# An antibody Fv against a TusA family sulfurtransferase

The target was a sulfurtransferase TusA family protein, possibly a single domain of it. Every structure and binding outcome here was computed, not measured.

Target sequence: MATPEELSQLTPEKKVDARGTPCPGPLLEVKRAITSLSIGGVMELLSADESTNKDVPRWAKKMGHEYLGVVEEAGYWRIFVKRGK

Starting Fv: VH: EVQLVQSGAEVKKPGSSVKVSCKASGGTFSDYAYSWVRQAPGQGLEWMGVILLFYDRTDYAQKFQGRVTITADESTSTAYMELSSLRSEDTAVYYCAREGPRGSGMALAYWGQGTLVTVSS VL: NFMLTQPHSVSESPGKTVTISCTRSSGNIGFYYVQWYQQRPGSAPTTVIYRNNERPSGVPDRFSGSIDSSSNSASLTISGLKTEDEADYYCQSYDFSVKSWVFGGGTKLTVL

Predicted structure:
Amino acid sequence: MATPEELSQLTPEKKVDARGTPCPGPLLEVKRAITSLSIGGVMELLSADESTNKDVPRWAKKMGHEYLGVVEEAGYWRIFVKRGK
Amino acid sequence: EVQLVQSGAEVKKPGSSVKVSCKASGGTFSDYAYSWVRQAPGQGLEWMGVILLFYDRTDYAQKFQGRVTITADESTSTAYMELSSLRSEDTAVYYCAREGPRGSGMALAYWGQGTLVTVSS
Amino acid sequence: NFMLTQPHSVSESPGKTVTISCTRSSGNIGFYYVQWYQQRPGSAPTTVIYRNNERPSGVPDRFSGSIDSSSNSASLTISGLKTEDEADYYCQSYDFSVKSWVFGGGTKLTVL
Repeated sequence: MATPEELSQLTPEKKVDARGTPCPGPLLEVKRAITSLSIGGVMELLSADESTNKDVPRWAKKMGHEYLGVVEEAGYWRIFVKRGK
Repeated sequence: EVQLVQSGAEVKKPGSSVKVSCKASGGTFSDYAYSWVRQAPGQGLEWMGVILLFYDRTDYAQKFQGRVTITADESTSTAYMELSSLRSEDTAVYYCAREGPRGSGMALAYWGQGTLVTVSS
Repeated sequence: NFMLTQPHSVSESPGKTVTISCTRSSGNIGFYYVQWYQQRPGSAPTTVIYRNNERPSGVPDRFSGSIDSSSNSASLTISGLKTEDEADYYCQSYDFSVKSWVFGGGTKLTVL
């Protein structure tokens, strides 16, 4: 997993703001958005539901994507995923 | 292109159960969340629960916990809602609904035609 | 547990503007997205606003949504009213305390 500093230096191809929706909404938005990335492209997800911190890594592994890590903010998380296939 | 087609109207006696089906087309069935919403005659909408096939997870409204079971059959692309211990207050139109495209925030963009369930002696 | 309170009915003339309120009784209206649904008699609901203020494809831009944090409410505004806008309108938001989606009680819009 990358450090918060390393993650903050990334330029994601896509940023998805899902802070206004609870679990499972944030993961549904990742699932939909990841198909629009280049393979190897990175997306950033914003979520205010801490369940997302478990949901995204589990889903990414199952689907052949790469969970890069998370940056904790005040009241929400920035989660980074790289499209594997 | 997205369609949700529900089973036909049912008349039930108090104390029995009903199981309503919702066949989905247009897209990969297991990619979406499917909600159930009911509406009693002349009344508003009431959320009952949701199933996520890709998580094997179901959430129920507290009011229906213990009486409602939401399931799905991926081989037939069909979601089901079963409500047990029926009472006259359960007379309503039951809708299935699917969340919209990405970024929808769990908005219910596609709705089935509704299934009237009448509970009478 | 919270409620979403809407006026029972509103009416206005064609060509005018109407605003339907949706007041959240507890918790912050701005924390979870508000959706608005239109339901014509005998039909299933359709989405007219999602994510507080966004329109699905095919919904005219005379439909708009807003959030007012000071009154803890959401609003649906319909300008240039048409007779076809006569319907019931429901707001929806999320109750984290019971992990459930909540609909407002609904507002009957009459276009006279």

Antibody residues carry H: (heavy) or L: (light), and residues without a prefix belong to the target. Numbering is sequential along each chain.

In the starting design, the light chain covered a target loop, with L:Tyr33 against Gly20 and Thr21, and L:Tyr32, L:Tyr94 and L:Trp101 around Pro22. From the heavy chain, H:Leu52, H:Phe54, H:Tyr55 and H:Met106 lay over a nonpolar patch formed by Pro24, Leu27 and Leu28. Salt bridges joined H:Asp31 to Lys31 and H:Glu99 to Arg32.

## The light chain at Gly20 and Pro22

Step 1, L:Y94R, was strongly disfavored by the calculation relative to the start. The tyrosine had rested against Pro22, and with arginine no reliable binding mode emerged. Aromatic rings pair well with proline, and a flexible, charged side chain was probably a poor substitute.

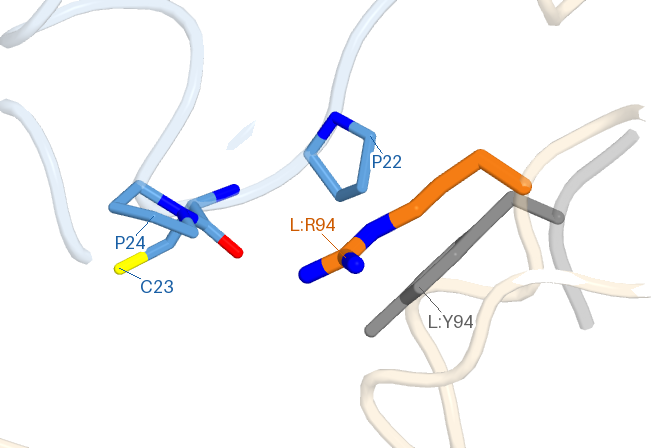
L:Y94R is overlaid on the earlier pose near Pro22, Cys23 and Pro24, with the old side chain gray, the new one orange and target residues blue. Throughout, dashed lines are the polar contacts of just the one model drawn; a bond that most other predictions lack is treated as absent in the text.

Step 2, L:W101A, made the Fv far less likely to bind, by the model. The tryptophan had also contacted Pro22, and the variant could not be placed with confidence. A methyl group presumably left much of the proline uncovered.

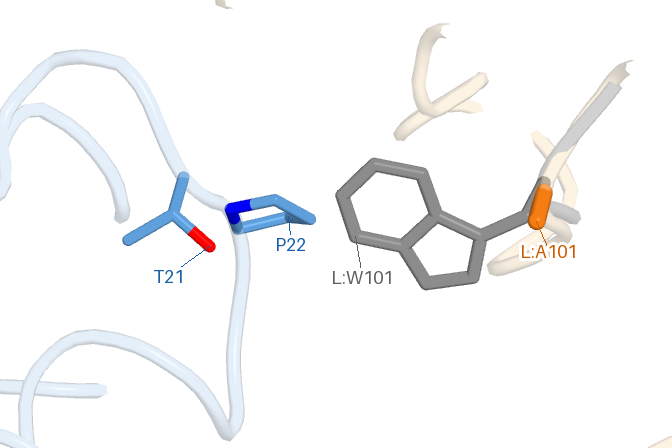
L:W101A is overlaid on the earlier pose beside Thr21 and Pro22.

In step 3, H:P101E + L:Y33N, predicted affinity rose, and this became the running best. H:Pro101 had made no consistent contact, while the glutamate grazed Arg32, perhaps benefiting from its opposite charge. L:Asn33 kept the packing and backbone hydrogen bond with Gly20, but gave up the tyrosine's contacts with Asp17 and Thr21. Elsewhere, H:Ser104 gained hydrogen bonds to Glu29 and Arg32, and H:Tyr55 left Pro24 and bonded to Arg58. Neither mutation could be credited alone.

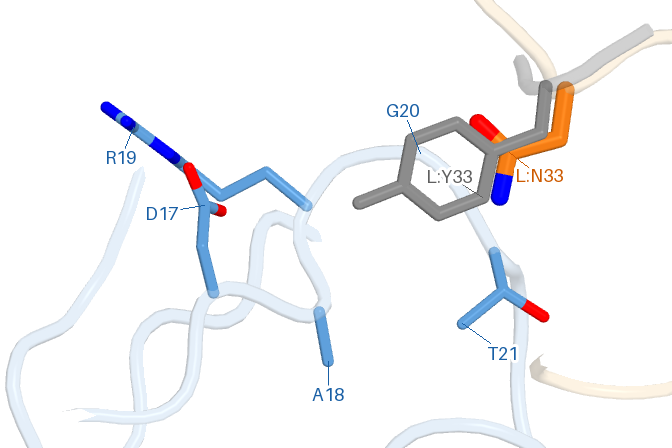
L:Y33N is shown with the target stretch from Asp17 to Thr21.

With L:N33S in step 4, predicted affinity fell sharply. The asparagine had lain against Gly20, and the serine variant had no dependable pose. Serine can make the same backbone hydrogen bond, so its smaller packing surface may have been the problem.

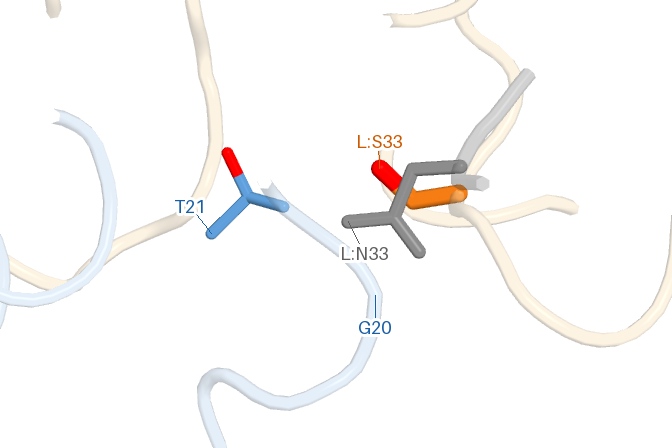
L:N33S is superimposed on the earlier pose next to Gly20 and Thr21.

## The heavy chain on the nonpolar patch

Step 5 introduced H:S104Y + H:M106I, which the calculation heavily disfavored. The serine had hydrogen-bonded to Glu29 and Arg32, and the methionine had covered Pro24, Gly25 and Leu28. No convincing complex formed. Either a bulky ring at a small polar site or a branched replacement for flexible methionine could have disturbed the fit.

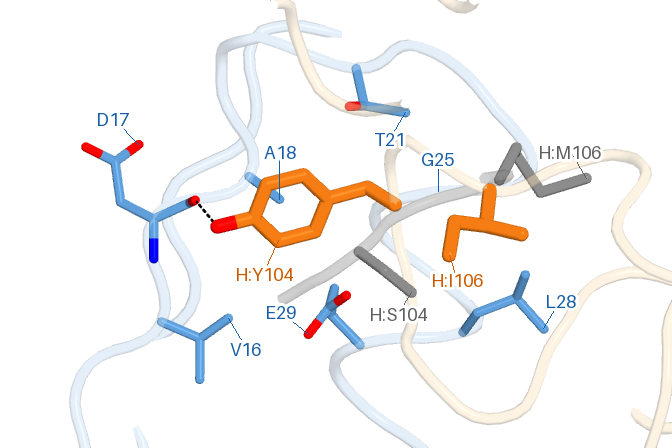
H:S104Y + H:M106I is shown with target residues including Thr21, Gly25, Leu28 and Glu29.

After H:A33Y + H:D59T in step 6, binding was much less likely in the model. The alanine had sat against Leu28, while the aspartate only brushed Cys23 and Pro24. The variant's placement was uncertain. Crowding by the larger tyrosine was a plausible cause, though it was not tested separately.

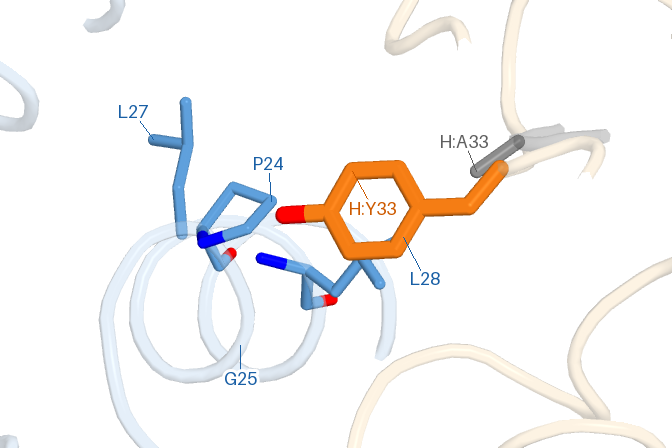
H:A33Y is overlaid on the earlier pose near Pro24, Gly25, Leu27 and Leu28.

Step 7, H:Y55F + L:N33Y, was favored by the calculation and became the running best, with H:Glu101 retained. Without its hydroxyl, H:Phe55 lost the hydrogen bonds to Asp55 and Arg58, stayed against Leu27 and Trp59, and reached Lys31. H:Phe54 moved from Leu27 and Leu28 to Trp59, H:Val50 met Pro24, and H:Leu52 met Leu28, although H:Asp31 lost a backbone hydrogen bond to Lys31. The restored L:Tyr33 made the same Gly20 contacts as asparagine. Better nonpolar packing may explain the gain, but the two mutations were not separated.

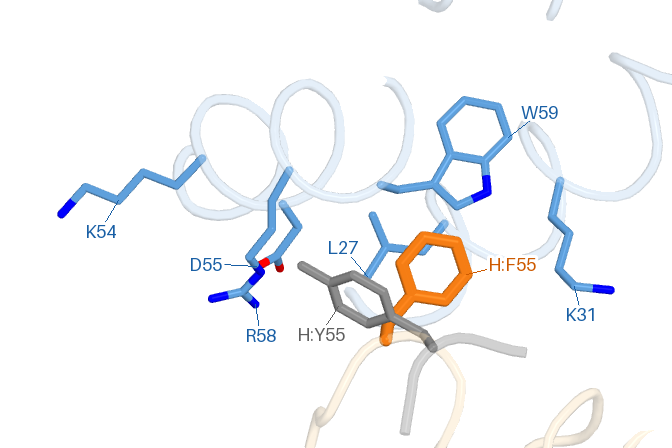
H:Y55F is shown with Leu27, Lys31, Asp55, Arg58 and Trp59.

Step 8 combined H:F54W + H:M106L, and predicted affinity dropped steeply. The phenylalanine had touched Lys31, Trp59 and Met63, whereas tryptophan lay on Leu27, Leu28 and Lys31. H:Leu106 kept Pro24 but exchanged Gly25 for Leu28. H:Arg57 also lost its contacts with Cys23 and Ser51. A few new contacts formed elsewhere, but apparently did not compensate for the rearrangement.

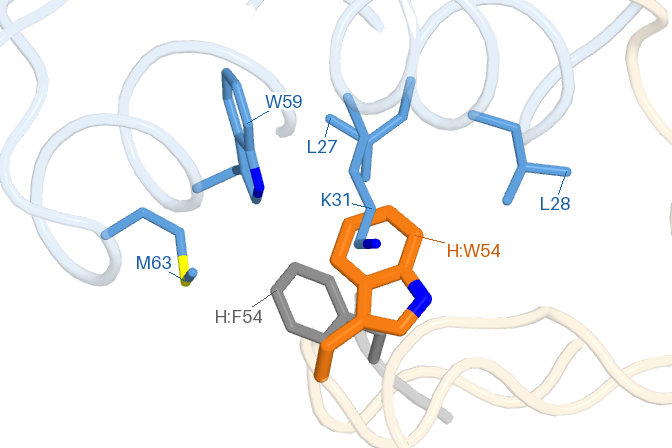
H:F54W appears among Leu27, Leu28, Lys31, Trp59 and Met63.

## Around Lys31 and Arg32

In step 9, H:F55Y + H:E99V left the design far less likely to bind, by the model. H:Phe55 had contacted Leu27, Lys31 and Trp59, and H:Glu99 had touched Leu28 while pairing with Arg32. No trustworthy pose remained. Since earlier designs had accommodated H:Tyr55, removal of the salt bridge was the likelier cause.

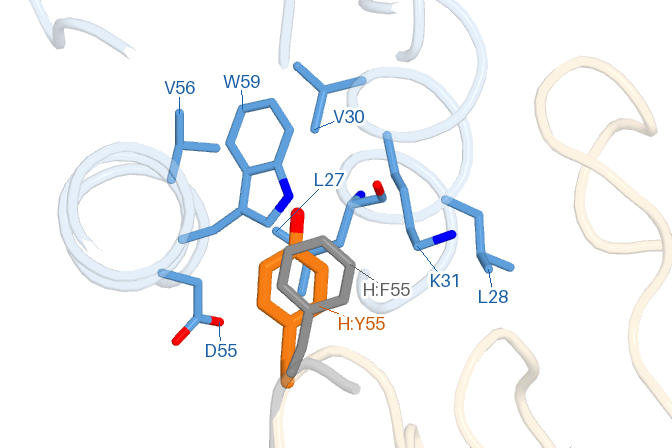
H:F55Y is superimposed on the earlier pose near Leu27, Lys31, Asp55 and Trp59.

The single mutation of step 10, H:D31V, was strongly disfavored by the calculation. Aspartate had both leaned on Lys31 and paired with its charge, and the valine variant could not be docked reliably. Valine offers only nonpolar contact, which suggests that the charge mattered.

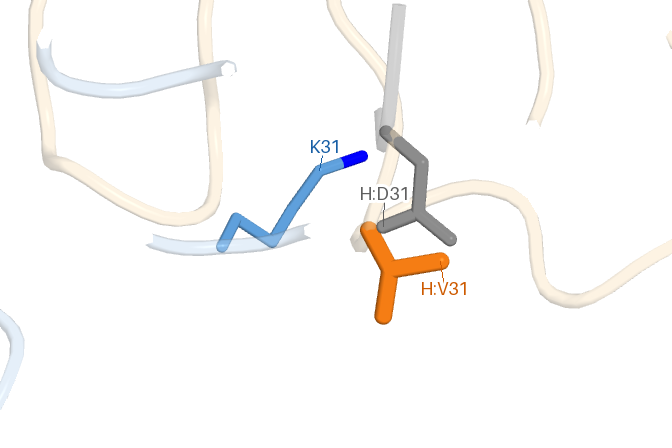
H:D31V is shown beside the target's Lys31.

Step 11, H:G100D, lowered predicted affinity. Glycine had only skimmed Arg32, and aspartate made no lasting contact, so the contacts explain little. The loop may need glycine's backbone freedom here.

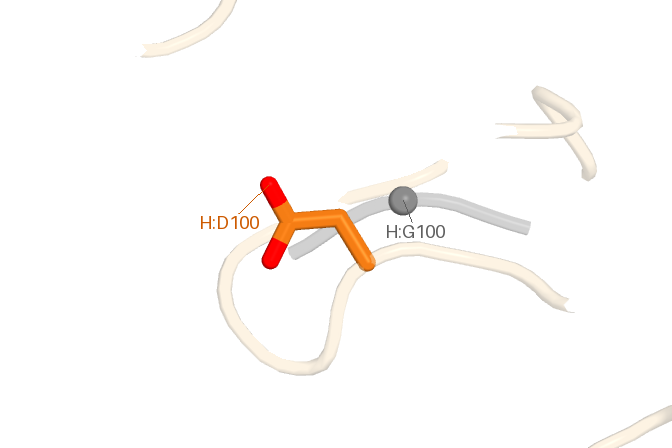
H:G100D is shown with no target residue close enough to draw.

For H:E99I + L:Y33N in step 12, the model made binding far less likely. The glutamate had paired with Arg32 and the tyrosine had held Gly20, but the variant had no well-defined pose. L:Asn33 had been tolerated in step 3, so suspicion again fell on replacing the acid with a nonpolar residue.

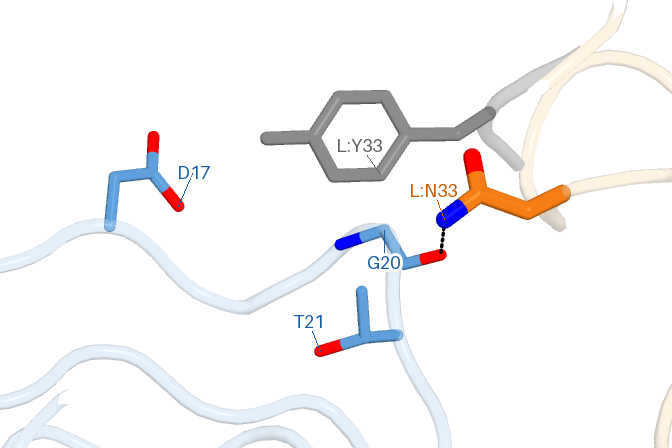
L:Y33N appears with Asp17, Gly20 and Thr21.

## Aromatic residues facing Trp59 and the Gly20 loop

Step 13, H:F54T + L:Y33T, brought a large fall in predicted affinity. It removed one ring from Lys31, Trp59 and Met63 and another from Gly20, leaving the complex unresolved. Threonine may have been too short at either site.

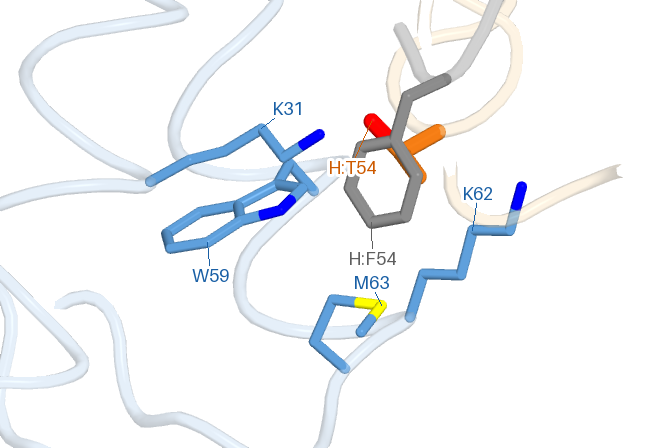
H:F54T is shown with Lys31, Trp59, Lys62 and Met63.

Step 14 paired H:F55Y + L:Y33E and was heavily disfavored by the calculation. A hydroxyl returned to the ring beside Leu27 and Trp59, and an acid replaced the ring on Gly20. No credible pose resulted. Repulsion between that acid and Asp17 was possible, but either mutation could have contributed.

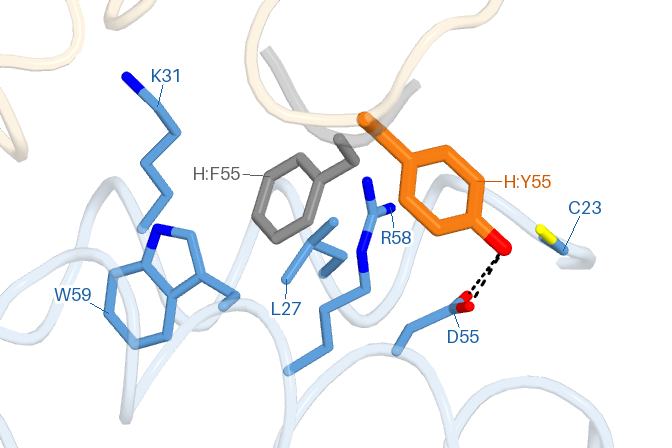
H:F55Y appears with Cys23, Leu27, Lys31, Asp55, Arg58 and Trp59.

In step 15, L:Y32L made the design more likely to bind, by the model, and was carried forward. In the running best, the tyrosine had made only glancing contact from Arg19 to Pro22. Leucine settled against Gly20 and Thr21, L:Phe96 gained contacts with Pro22 and Asp49, and H:Asp31 gained a backbone hydrogen bond to Arg32. The smaller nonpolar side chain probably let the light chain sit more snugly.

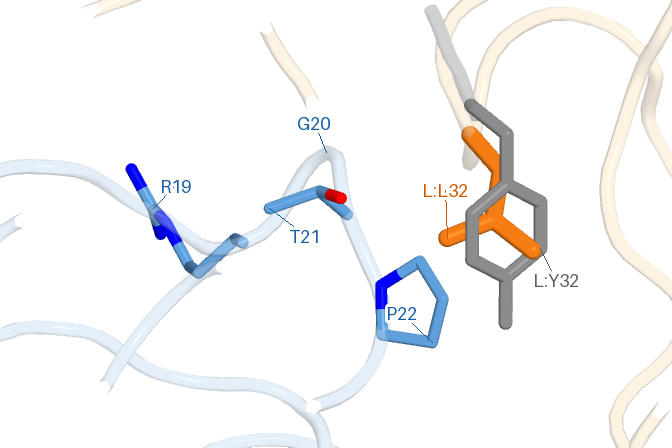
L:Y32L is shown with Arg19, Gly20, Thr21 and Pro22.

Step 16, H:E101D + L:F31H, left predicted affinity about level, so the running best stayed. Either acid just reached Arg32, and either ring just reached Arg19 and Gly20. Such peripheral positions seemed tolerant of similar side chains.

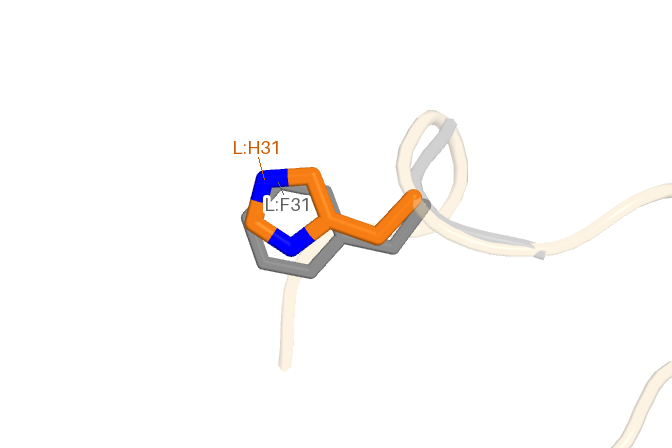
L:F31H is shown without target residues, none being near enough to draw.

With H:F54L + H:G105S in step 17, predicted affinity fell. Leucine kept Lys31 and Met63 but lost Trp59, and serine touched Leu28 in place of glycine's backbone hydrogen bond to Thr21. The salt bridges from H:Asp31 and H:Glu99 both disappeared. These losses probably outweighed gains such as a salt bridge from H:Asp56 to Lys62, though neither mutation was isolated.

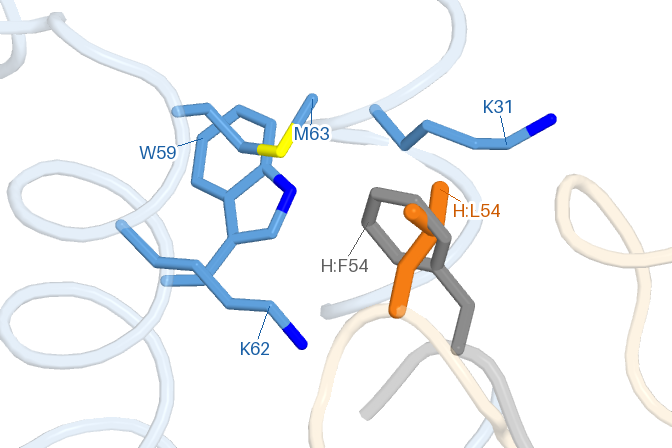
H:F54L appears beside Lys31, Trp59, Lys62 and Met63.

## The interface as a whole

The best design overall came from step 15. It differed from the start by H:Y55F + H:P101E + L:Y32L, had a confidently modelled interface, and was strongly favored over the start by the calculation.

Final Fv: VH: EVQLVQSGAEVKKPGSSVKVSCKASGGTFSDYAYSWVRQAPGQGLEWMGVILLFFDRTDYAQKFQGRVTITADESTSTAYMELSSLRSEDTAVYYCAREGERGSGMALAYWGQGTLVTVSS VL: NFMLTQPHSVSESPGKTVTISCTRSSGNIGFLYVQWYQQRPGSAPTTVIYRNNERPSGVPDRFSGSIDSSSNSASLTISGLKTEDEADYYCQSYDFSVKSWVFGGGTKLTVL

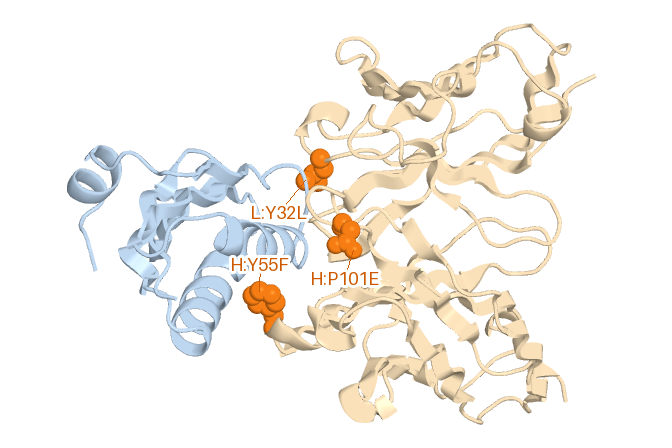
The whole final complex is shown with the target pale blue, the binder pale orange and the side chains that differ from the start as orange spheres.

At the target's Gly20 to Pro22 loop, the predictions favored the aromatic L:Tyr94 and L:Trp101 around the proline and the compact, nonpolar L:Leu32 alongside. Position L:33 accommodated tyrosine or asparagine, while designs with serine, threonine or glutamate there fared poorly.

On the nonpolar surface from Pro24 to Trp59 and Met63, they favored H:Phe54, H:Phe55 and flexible H:Met106. Opposite Lys31 and Arg32, they favored the acids H:Asp31 and H:Glu99, with glycines at H:100 and H:105 making backbone hydrogen bonds to Arg32 and Thr21.

The predictions argued against removing the rings around Pro22, making either acid nonpolar, or putting aspartate at H:100. On the weaker evidence of paired mutations, they also discouraged resizing H:Phe54, branching H:Met106, or enlarging H:Ala33, H:Ser104 and H:Gly105.